An exposed aromatic patch bordered by carboxylates and amides poses a twofold problem: a binder has to cover the rings while leaving their polar neighbours with hydrogen-bond partners. The site considered here is such a surface, largely helical, on a nucleotidyltransferase domain-containing protein from Bacteroidota, and the binder is an antibody Fv. All structures and outcomes are computed rather than measured, and real binding may differ.

Target sequence: MSFGLPESLTEKITSILQNHSEVEEALIYGSRAKGNYREGSDIDMVLKGEQLNETIRNQIFWEIDELNSPYTLDLSIYHQITSQELIQHIDRVGKSLYSPNKQADRI

Starting Fv: VH: EVQLVQSGAEVKKPGESLKISCKGSGYTPTIRQIGWVRQMPGKGLEWMGDINLKRSIITYSEKFKVQVTISADKSISTAYLQWSSLKASDTAMYYCARLPRFTLLDDEEFKDYWGQGTLVTVSS VL: DIVMTQTPLSLSVTPGQPASISCRSSQSLLNIGGNTYLHWYLQKPGQSPQLLIYKASNRASGVPDRFSGSGSGTDFTLKISRVEAEDVGVYYCSQGHKLPLTFGQGTKVEIK

Computed backbone of the complex, before any changes:
């Protein structure tokens, strides 16, 4: 289990993200990144990519929501975040769920 | 039997407001997304936007984003399409539907649902 | 936006004869999982649209086997092996690959 989530769920999420070339990285933040989550904690996820917009984010949200998991997804775009406190939290504790360029380079 | 039931036909004048509805009836817990589709007289189908009933997340086609408001009341399984100021060019048939998703999962049966349509006529 | 282009826009068919409708997308509809989110609808006169074919080639529930879909990438075809009177209406292709969802212009099928 990564981030307190079933491996089958995280694999399905990364498969969805692979179809969106605008996504350069996806990070988990909040309690699931820190390891102090509860069973009902949200999935706090942020997407990085210069070409991301609200339409792309909403499509990814729908695709993940259609997995019909018990978890609540909070999905945001990093470059659209205006709260400096949130940016600093993500930069400090965010952990990569999906990073296609980094994974390709490691082999 | 699952159905989407829309509010009745409307005859309006330019500048008037309007809110039309789409209600799930029968067994509807599997319908989480409602889309709105416009069909102008003698024309094809245009996707206007969708709403996720559980999360109230709304996605608009860019063409319609400033022209209409999509909303829902999840307590009564009802989606809405609303104009603050109708134009004659808003004359069309409006359908609500559960449209095909971007990804069909192997373990989900795919079934579309369409409302019967709401004819909106805007003339002076 | 992905533009969907249907040909022909109108088709007049003798009952019992085959019919074929082409749909082309301005971008590939294939995703990494190998699925193709290309769908076909029929709107019979005075009715709401109804799904015929999903994911390019799968018949929706209750759709007769005289309807078939084929194609991949950007080129798709709907075939009716023997047109019947109940098949009249307007046929639309649509893509569910990328927002905004888009439809072809429609192909009106009539009986001679």
């Amino acid at each position: 289990m990564s981030f307190g989530l079933p491996e089958s769920l995280t694999e399905k999420i990364t498969s969805i993200l692979q179809n969106h070339s605008e996504v350069e990285e996806a990070l988990i933040y909040g309690s699931r990144a820190k390891g102090n989550y509860r069973e009902g904690s949200d999935i706090d996820m942020v997407l990085k990519g210069e070409q991301l917009n609200e339409t792309i984010r909403n499509q990814i949200f729908w695709e993940i929501d259609e997995l019909n998991s018990p978890y609540t997804l909070d999905l945001s775009i990093y470059h659209q975040i205006t709260s400096q406190e949130l940016i600093q939290h993500i930069d400090r504790v965010g952990k990569s769920l999906y990073s296609p360029n980094k994974q390709a380079d490691r082999i | 039997e699952v159905q989407l039931v829309q509010s009745g036909a409307e005859v309006k004048k330019p500048g008037e407001s309007l809110k039309i509805s789409c209600k799930g009836s029968g067994y509807t817990p599997t319908i989480r997304q409602i889309g709105w589709v416009r069909q102008m007289p003698g024309k094809g189908l245009e996707w206007m936007g969708d709403i996720n009933l559980k999360r109230s997340i709304i996605t608009y086609s860019e063409k319609f984003k400033v022209q209409v408001t999509i909303s829902a009341d999840k307590s009564i399984s009802t989606a809405y399409l609303q104009w603050s100021s109708l134009k004659a060019s808003d004359t069309a048939m409006y359908y609500c539907a559960r449209l095909p998703r971007f990804t069909l999962l192997d373990d989900e049966e795919f079934k579309d649902y369409w409302g019967q349509g709401t004819l909106v006529t805007v003339s002076s | 936006d992905i533009v969907m282009t249907q040909t022909p826009l109108s088709l007049s068919v003798t009952p019992g004869q085959p019919a074929s409708i082409s749909c082309r997308s301005s971008q590939s509809l294939l995703n990494i999982g190998g699925n193709t989110y290309l769908h076909w609808y029929l709107q019979k006169p005075g009715q709401s649209p109804q799904l015929l074919i999903y994911k390019a080639s799968n018949r929706a529930s209750g759709v007769p086997d005289r309807f078939s879909g084929s194609g991949s990438g950007t080129d798709f075809t709907l075939k009716i092996s023997r047109v019947e009177a109940e098949d009249v209406g307007v046929y639309y292709c649509s893509q569910g690959h990328k927002l905004p969802l888009t439809f072809g212009q429609g192909t009106k099928v009539e009986i001679k």

Residues are numbered sequentially along each chain, not by an antibody scheme. Each mutant is made from, and compared with, the incumbent, the best design so far.

Light-chain Asn31→His ranks far lower than the starting design. The CDR-L1 asparagine rests against target Asn19, whereas the mutant cannot be placed reliably. The larger imidazole may fit poorly where an amide sat.

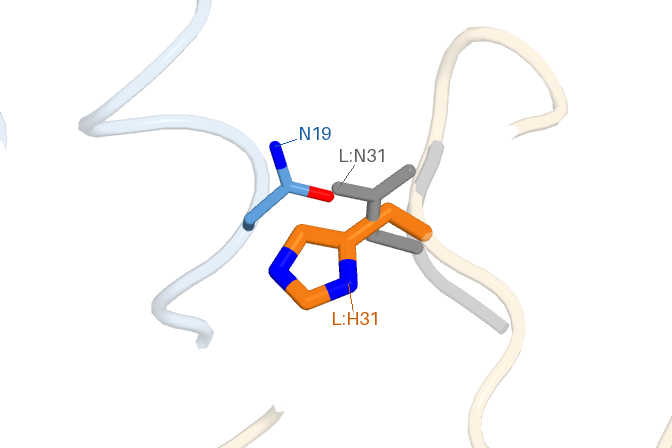
Light-chain Asn31→His beside target Asn19, with the old side chain gray, the new one orange and target residues blue. These views use one predicted model apiece and draw its polar contacts as dashes; some don't hold up in repeat predictions, and the text doesn't count them.

Heavy-chain Ile57→Val/light-chain Ile32→Tyr ranks lower. In CDR-H2, Ile57 covers target Phe61, while Ile32 in CDR-L1 lies against target Gln18 and Asn19. The mutant's pose is uncertain, and the effects of shortening one side chain and enlarging the other cannot be separated.

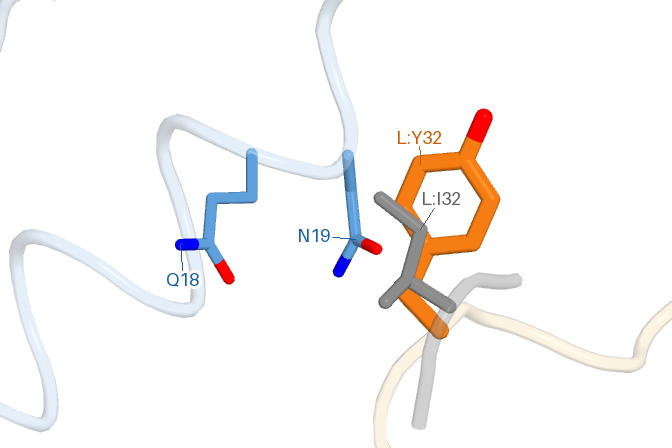
Light-chain Ile32→Tyr with target Gln18 and Asn19.

Light-chain Lys98→Arg is predicted to boost binding and becomes the incumbent. The CDR-L3 lysine only grazes target Gln59, but arginine hydrogen-bonds to the backbone of target Asn19, probably helped by the reach and additional donors of its guanidinium group.

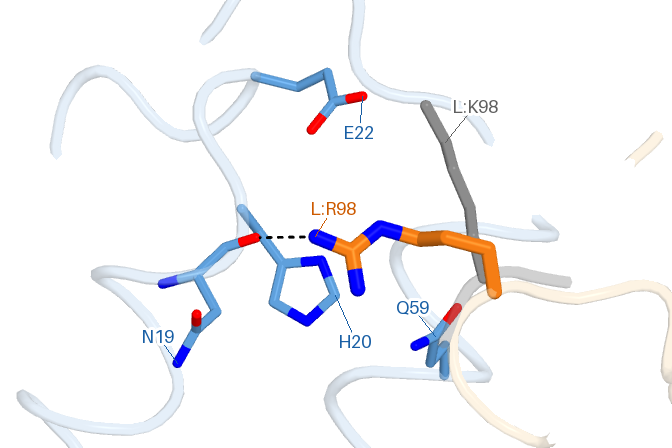
Light-chain Lys98→Arg among target Asn19, His20, Glu22 and Gln59.

Heavy-chain Thr103→Lys/light-chain Leu99→Ala ranks far lower and has no dependable pose. Thr103 in CDR-H3 merely brushes target Glu66, whereas Leu99 in CDR-L3 nestles against target Thr55, Gln59 and Trp62. Losing that hydrophobic cover is a plausible cause, although the lysine may contribute.

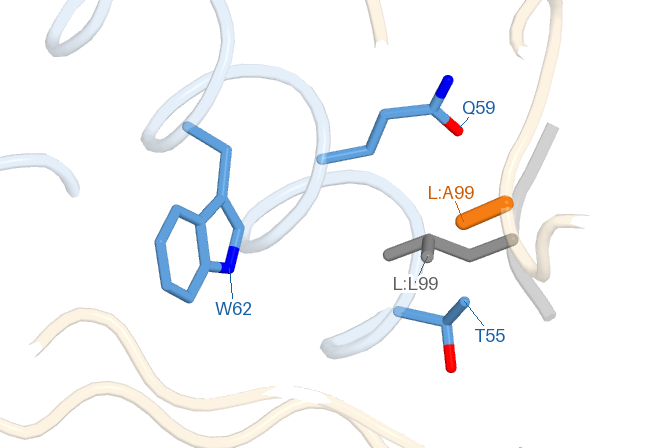
Light-chain Leu99→Ala with target Thr55, Gln59 and Trp62.

Light-chain Asn31→His/Ile32→Met is predicted to diminish binding sharply. Both positions keep their contacts with target Asn19, but methionine gives up the packing against target Gln18. Heavy-chain Asn52 and Arg55 also lose contact with target Phe61 and Thr72, respectively. Given its effect alone, the histidine could account for the drop.

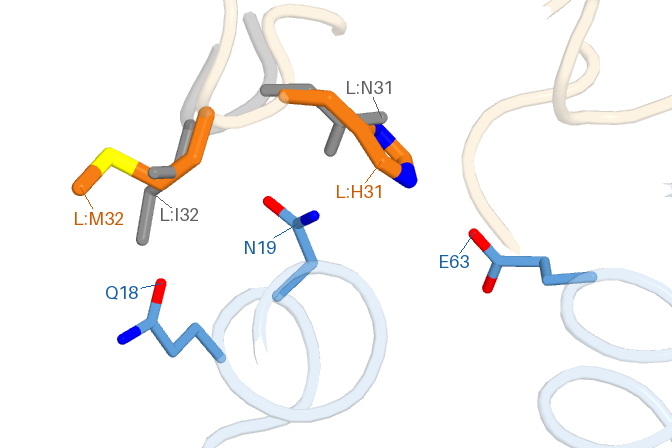
Light-chain Asn31→His/Ile32→Met with target Gln18, Asn19 and Glu63.

Heavy-chain Arg32→Lys leaves the ranking essentially unchanged and is not adopted. This CDR-H1 arginine has no persistent contact in the incumbent. Lysine forms a salt bridge with target Asp65 and hydrogen-bonds to its backbone and to target Asn68, while heavy-chain Asn52 leaves target Phe61. The cost of desolvating charged groups may offset the new bonds.

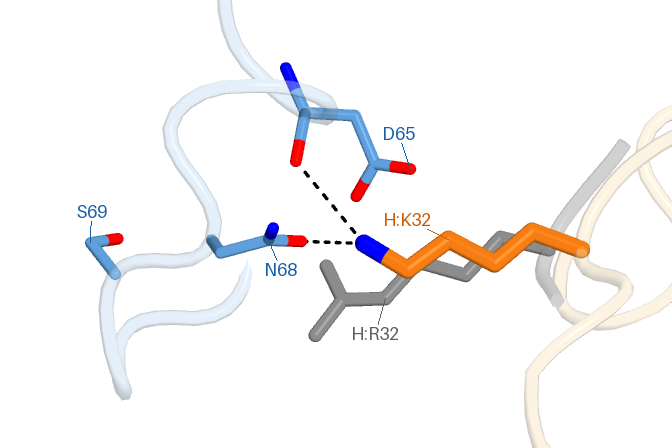
Heavy-chain Arg32→Lys near target Asp65, Asn68 and Ser69.

Heavy-chain Arg32→His/light-chain Arg98→Asn ranks far lower, with no reliable placement on the target. Asparagine is probably too short to reproduce the bond from Arg98 to the target's Asn19 backbone, but the histidine's share is unknown.

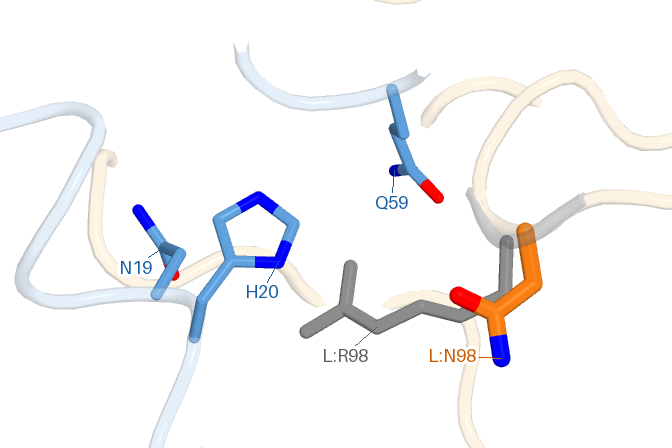
Light-chain Arg98→Asn laid onto the earlier design's pose, with target Asn19, His20 and Gln59.

With heavy-chain Leu105→Ile, the ranking holds about level and the incumbent stays. The CDR-H3 leucine touches target Lys12, whereas isoleucine finds no consistent partner, and heavy-chain Arg32 gains a bond to the target's Asp65 backbone. The leucine contact appears dispensable.

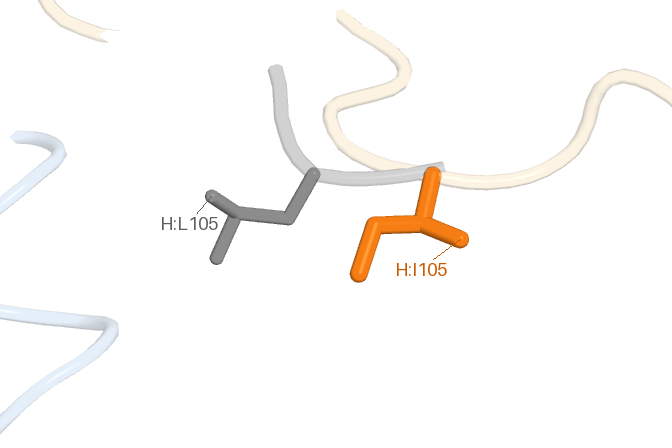
Heavy-chain Leu105→Ile, with the old binder laid onto the new pose and no target residue near enough to draw.

Heavy-chain Gln33→Trp is predicted to diminish binding. The CDR-H1 glutamine lies against target Trp62; tryptophan retains that contact, reaches target Phe61 and hydrogen-bonds to target Asp65. Heavy-chain Asn52 loses its own contact with Phe61, which may reflect crowding, but the contacts alone do not explain the decline.

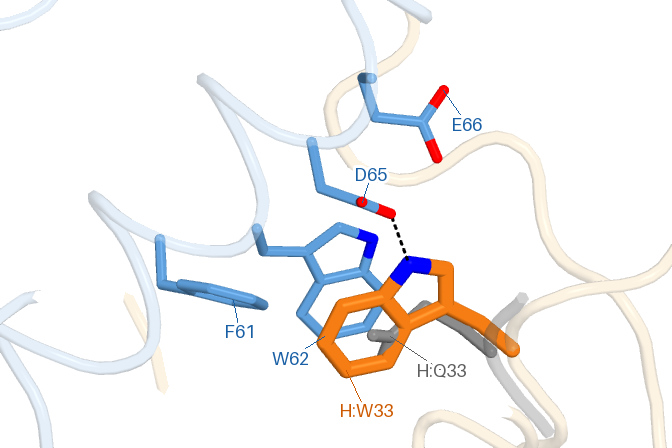
Heavy-chain Gln33→Trp with target Phe61, Trp62, Asp65 and Glu66.

The heavy-chain Arg101→Asp mutant ranks far lower. This CDR-H3 arginine leans on target Trp62 and forms a salt bridge with target Glu66. The mutant has no trustworthy pose, consistent with repulsion between the new carboxylate and an acidic stretch of helix.

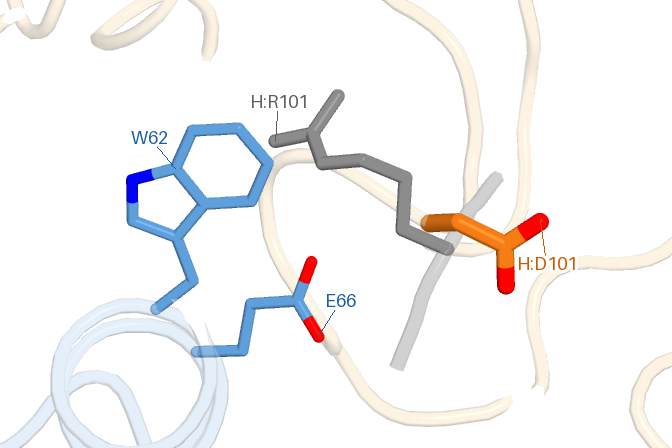
Heavy-chain Arg101→Asp laid onto the earlier design's pose, with target Trp62 and Glu66.

Light-chain Ile32→Ser ranks lower. Serine preserves the backbone hydrogen bond to target Asn19 and adds one through its hydroxyl, but abandons target Gln18. Nonpolar packing seems to be worth more here than the added polar bond.

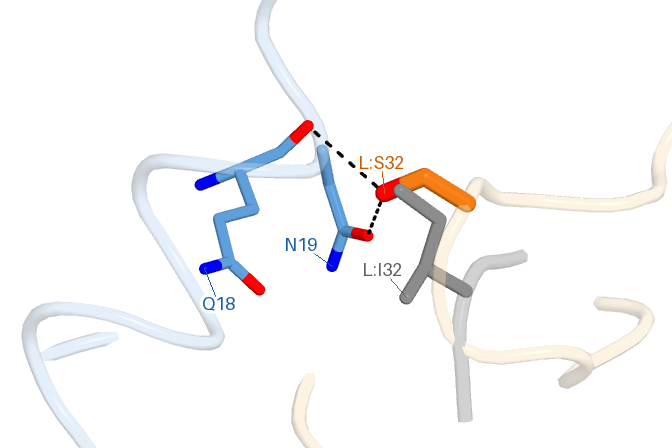
Light-chain Ile32→Ser beside target Gln18 and Asn19.

For heavy-chain Arg55→Asn/light-chain Ile32→Ser, predicted binding diminishes greatly and the pose is unresolved. The CDR-H2 arginine lies along target Phe61 and Thr72 and bonds to the backbone of target Leu73. The drop exceeds that of the serine alone, suggesting that a short, neutral amide cannot take over these contacts.

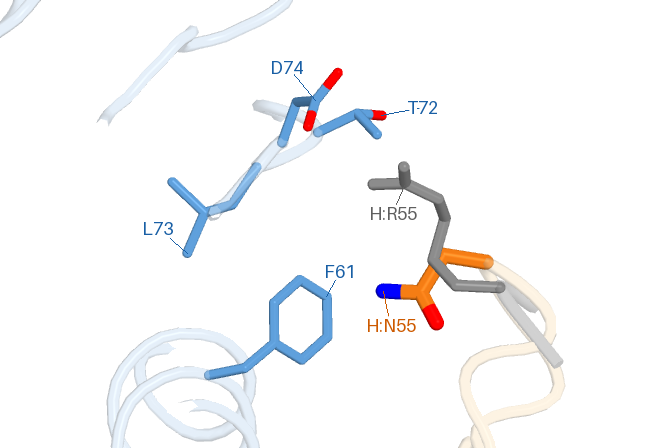
Heavy-chain Arg55→Asn with target Phe61, Thr72, Leu73 and Asp74.

Heavy-chain Arg32→Lys/light-chain Gly33→Asn ranks higher, and both substitutions are carried forward. The pose shifts, and Lys32 pairs with target Glu66, while Asn33 in CDR-L1, like the glycine, makes no lasting contact. Heavy-chain Arg55 gains a salt bridge with target Asp65, and heavy-chain Thr59 and Thr103 meet target Thr55 and Glu66, respectively; heavy-chain Asp50 and Asn52 lose contacts. Because the lysine alone is neutral, Asn33 presumably contributes indirectly, perhaps through loop shape.

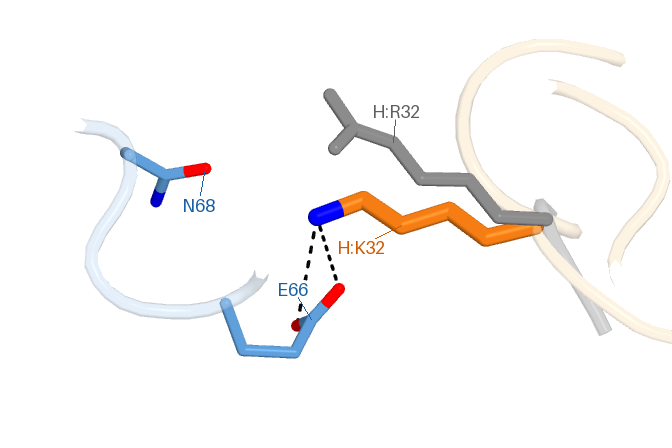
Heavy-chain Arg32→Lys with target Glu66 and Asn68, the old binder laid onto the new pose.

Heavy-chain Ile57→Leu ranks far lower than this new incumbent. Isoleucine contacts target Asn58 and Phe61, but leucine keeps only Asn58, and heavy-chain Thr103 loses its packing against target Glu66. Since the side chains are isomers, the position of the branch probably governs the fit against the ring.

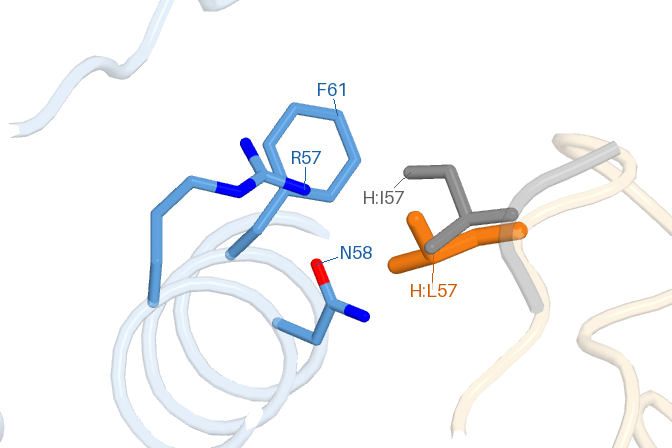
Heavy-chain Ile57→Leu with target Arg57, Asn58 and Phe61.

Heavy-chain Thr59→Tyr/Arg101→Pro is predicted to boost binding and takes over as incumbent. In CDR-H2, threonine touches target Thr55 and bonds to target Asn58; in a shifted pose, tyrosine instead covers target Phe61 and Trp62 and hydrogen-bonds to target Asp65. Proline gives up the arginine's contact with Trp62 and scarcely reaches target Glu66. Heavy-chain Trp47 and Asp50 close on Trp62 and heavy-chain Asn52 regains Asp65, while the salt bridge from heavy-chain Lys32 is among the contacts lost. A phenol plausibly suits this aromatic and acidic surface, but neither substitution is tested alone.

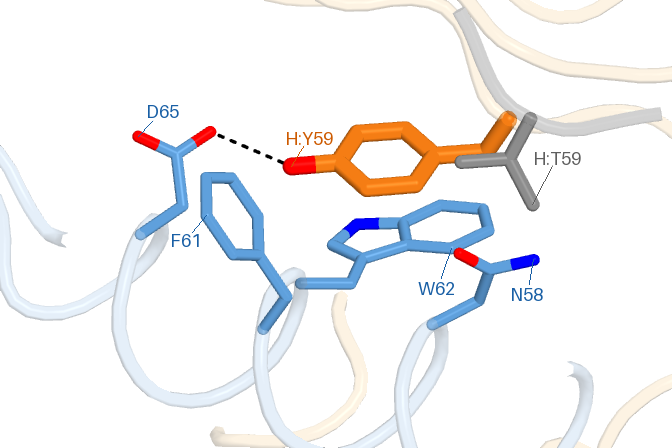
Heavy-chain Thr59→Tyr with target Asn58, Phe61, Trp62 and Asp65, the old binder laid onto the new pose.

Heavy-chain Arg55→His/light-chain His97→Thr ranks far lower. Arg55 now pairs with target Asp65 and bonds to the backbones of target Ser69 and Tyr71, whereas histidine hardly reaches Asp65. In CDR-L3, Thr97 preserves the backbone bond to target Gln59, so the missing arginine is the likelier cause. A new salt bridge between light-chain Arg98 and target Glu22 does not compensate.

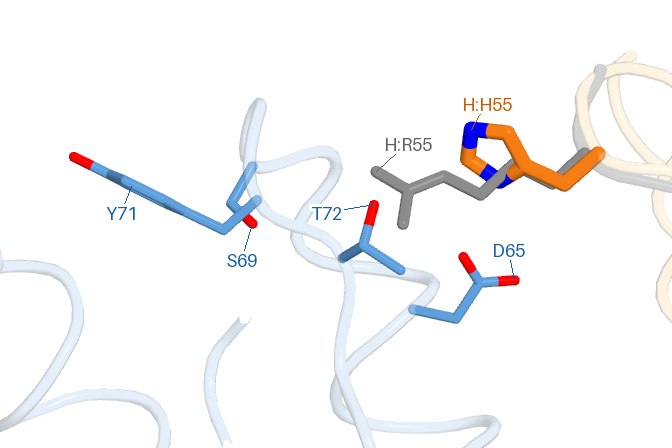
Heavy-chain Arg55→His with target Asp65, Ser69, Tyr71 and Thr72.

Heavy-chain Lys32→Thr/Tyr59→Glu is predicted to diminish binding substantially. Position 32 loses only a glancing contact with target Asn68. Glutamate touches target Asn58 and Trp62 but forfeits Phe61 and the bond to Asp65, and both heavy-chain Trp47 and light-chain Leu99 leave Trp62. Exchanging a ring for a negative charge near target Asp65 is the more probable explanation, though it is not isolated.

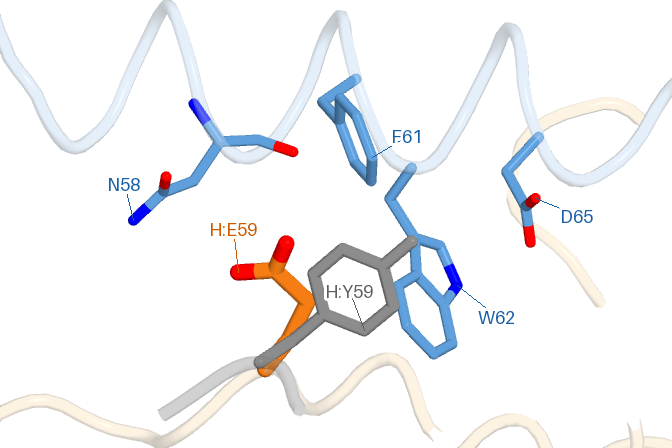
Heavy-chain Tyr59→Glu with target Asn58, Phe61, Trp62 and Asp65.

The best design overall carries heavy-chain Arg32→Lys/Thr59→Tyr/Arg101→Pro and light-chain Gly33→Asn/Lys98→Arg. It ranks far higher than the start, and its interface is predicted with confidence.

Final Fv: VH: EVQLVQSGAEVKKPGESLKISCKGSGYTPTIKQIGWVRQMPGKGLEWMGDINLKRSIIYYSEKFKVQVTISADKSISTAYLQWSSLKASDTAMYYCARLPPFTLLDDEEFKDYWGQGTLVTVSS VL: DIVMTQTPLSLSVTPGQPASISCRSSQSLLNINGNTYLHWYLQKPGQSPQLLIYKASNRASGVPDRFSGSGSGTDFTLKISRVEAEDVGVYYCSQGHRLPLTFGQGTKVEIK

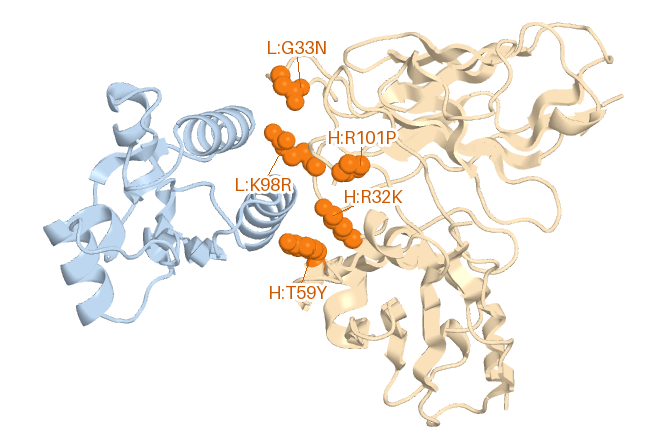
The final complex, with the target pale blue, the binder pale orange and side chains that differ from the start as orange spheres.

The predictions favor a binder that covers target Phe61 and Trp62 with closely fitting hydrophobic side chains: a β-branched isoleucine at heavy-chain 57, aromatic rings at heavy-chain Tyr59 and Phe102, and leucine at light-chain 99, supported by heavy-chain Gln33, Asp50 and framework Trp47. Along the acidic edge they favor hydrogen-bond donors, with heavy-chain Asn52, Tyr59 and the long, cationic Arg55 engaging target Asp65, and heavy-chain Thr103 engaging target Glu66. Around target Gln18 and Asn19, the preferred light-chain residues are a compact amide at 31, isoleucine at 32 and arginine at 98, while the backbone at light-chain 97 and 99 holds target Gln59.

Single substitutions argue against aspartate at heavy-chain 101, tryptophan at heavy-chain 33, leucine at heavy-chain 57, histidine at light-chain 31 and serine at light-chain 32. Paired substitutions argue, less directly, against glutamate at heavy-chain 59 and against shortening heavy-chain Arg55 or light-chain Arg98 and Leu99. Added hydrogen bonds do not by themselves ensure a higher rank at this site.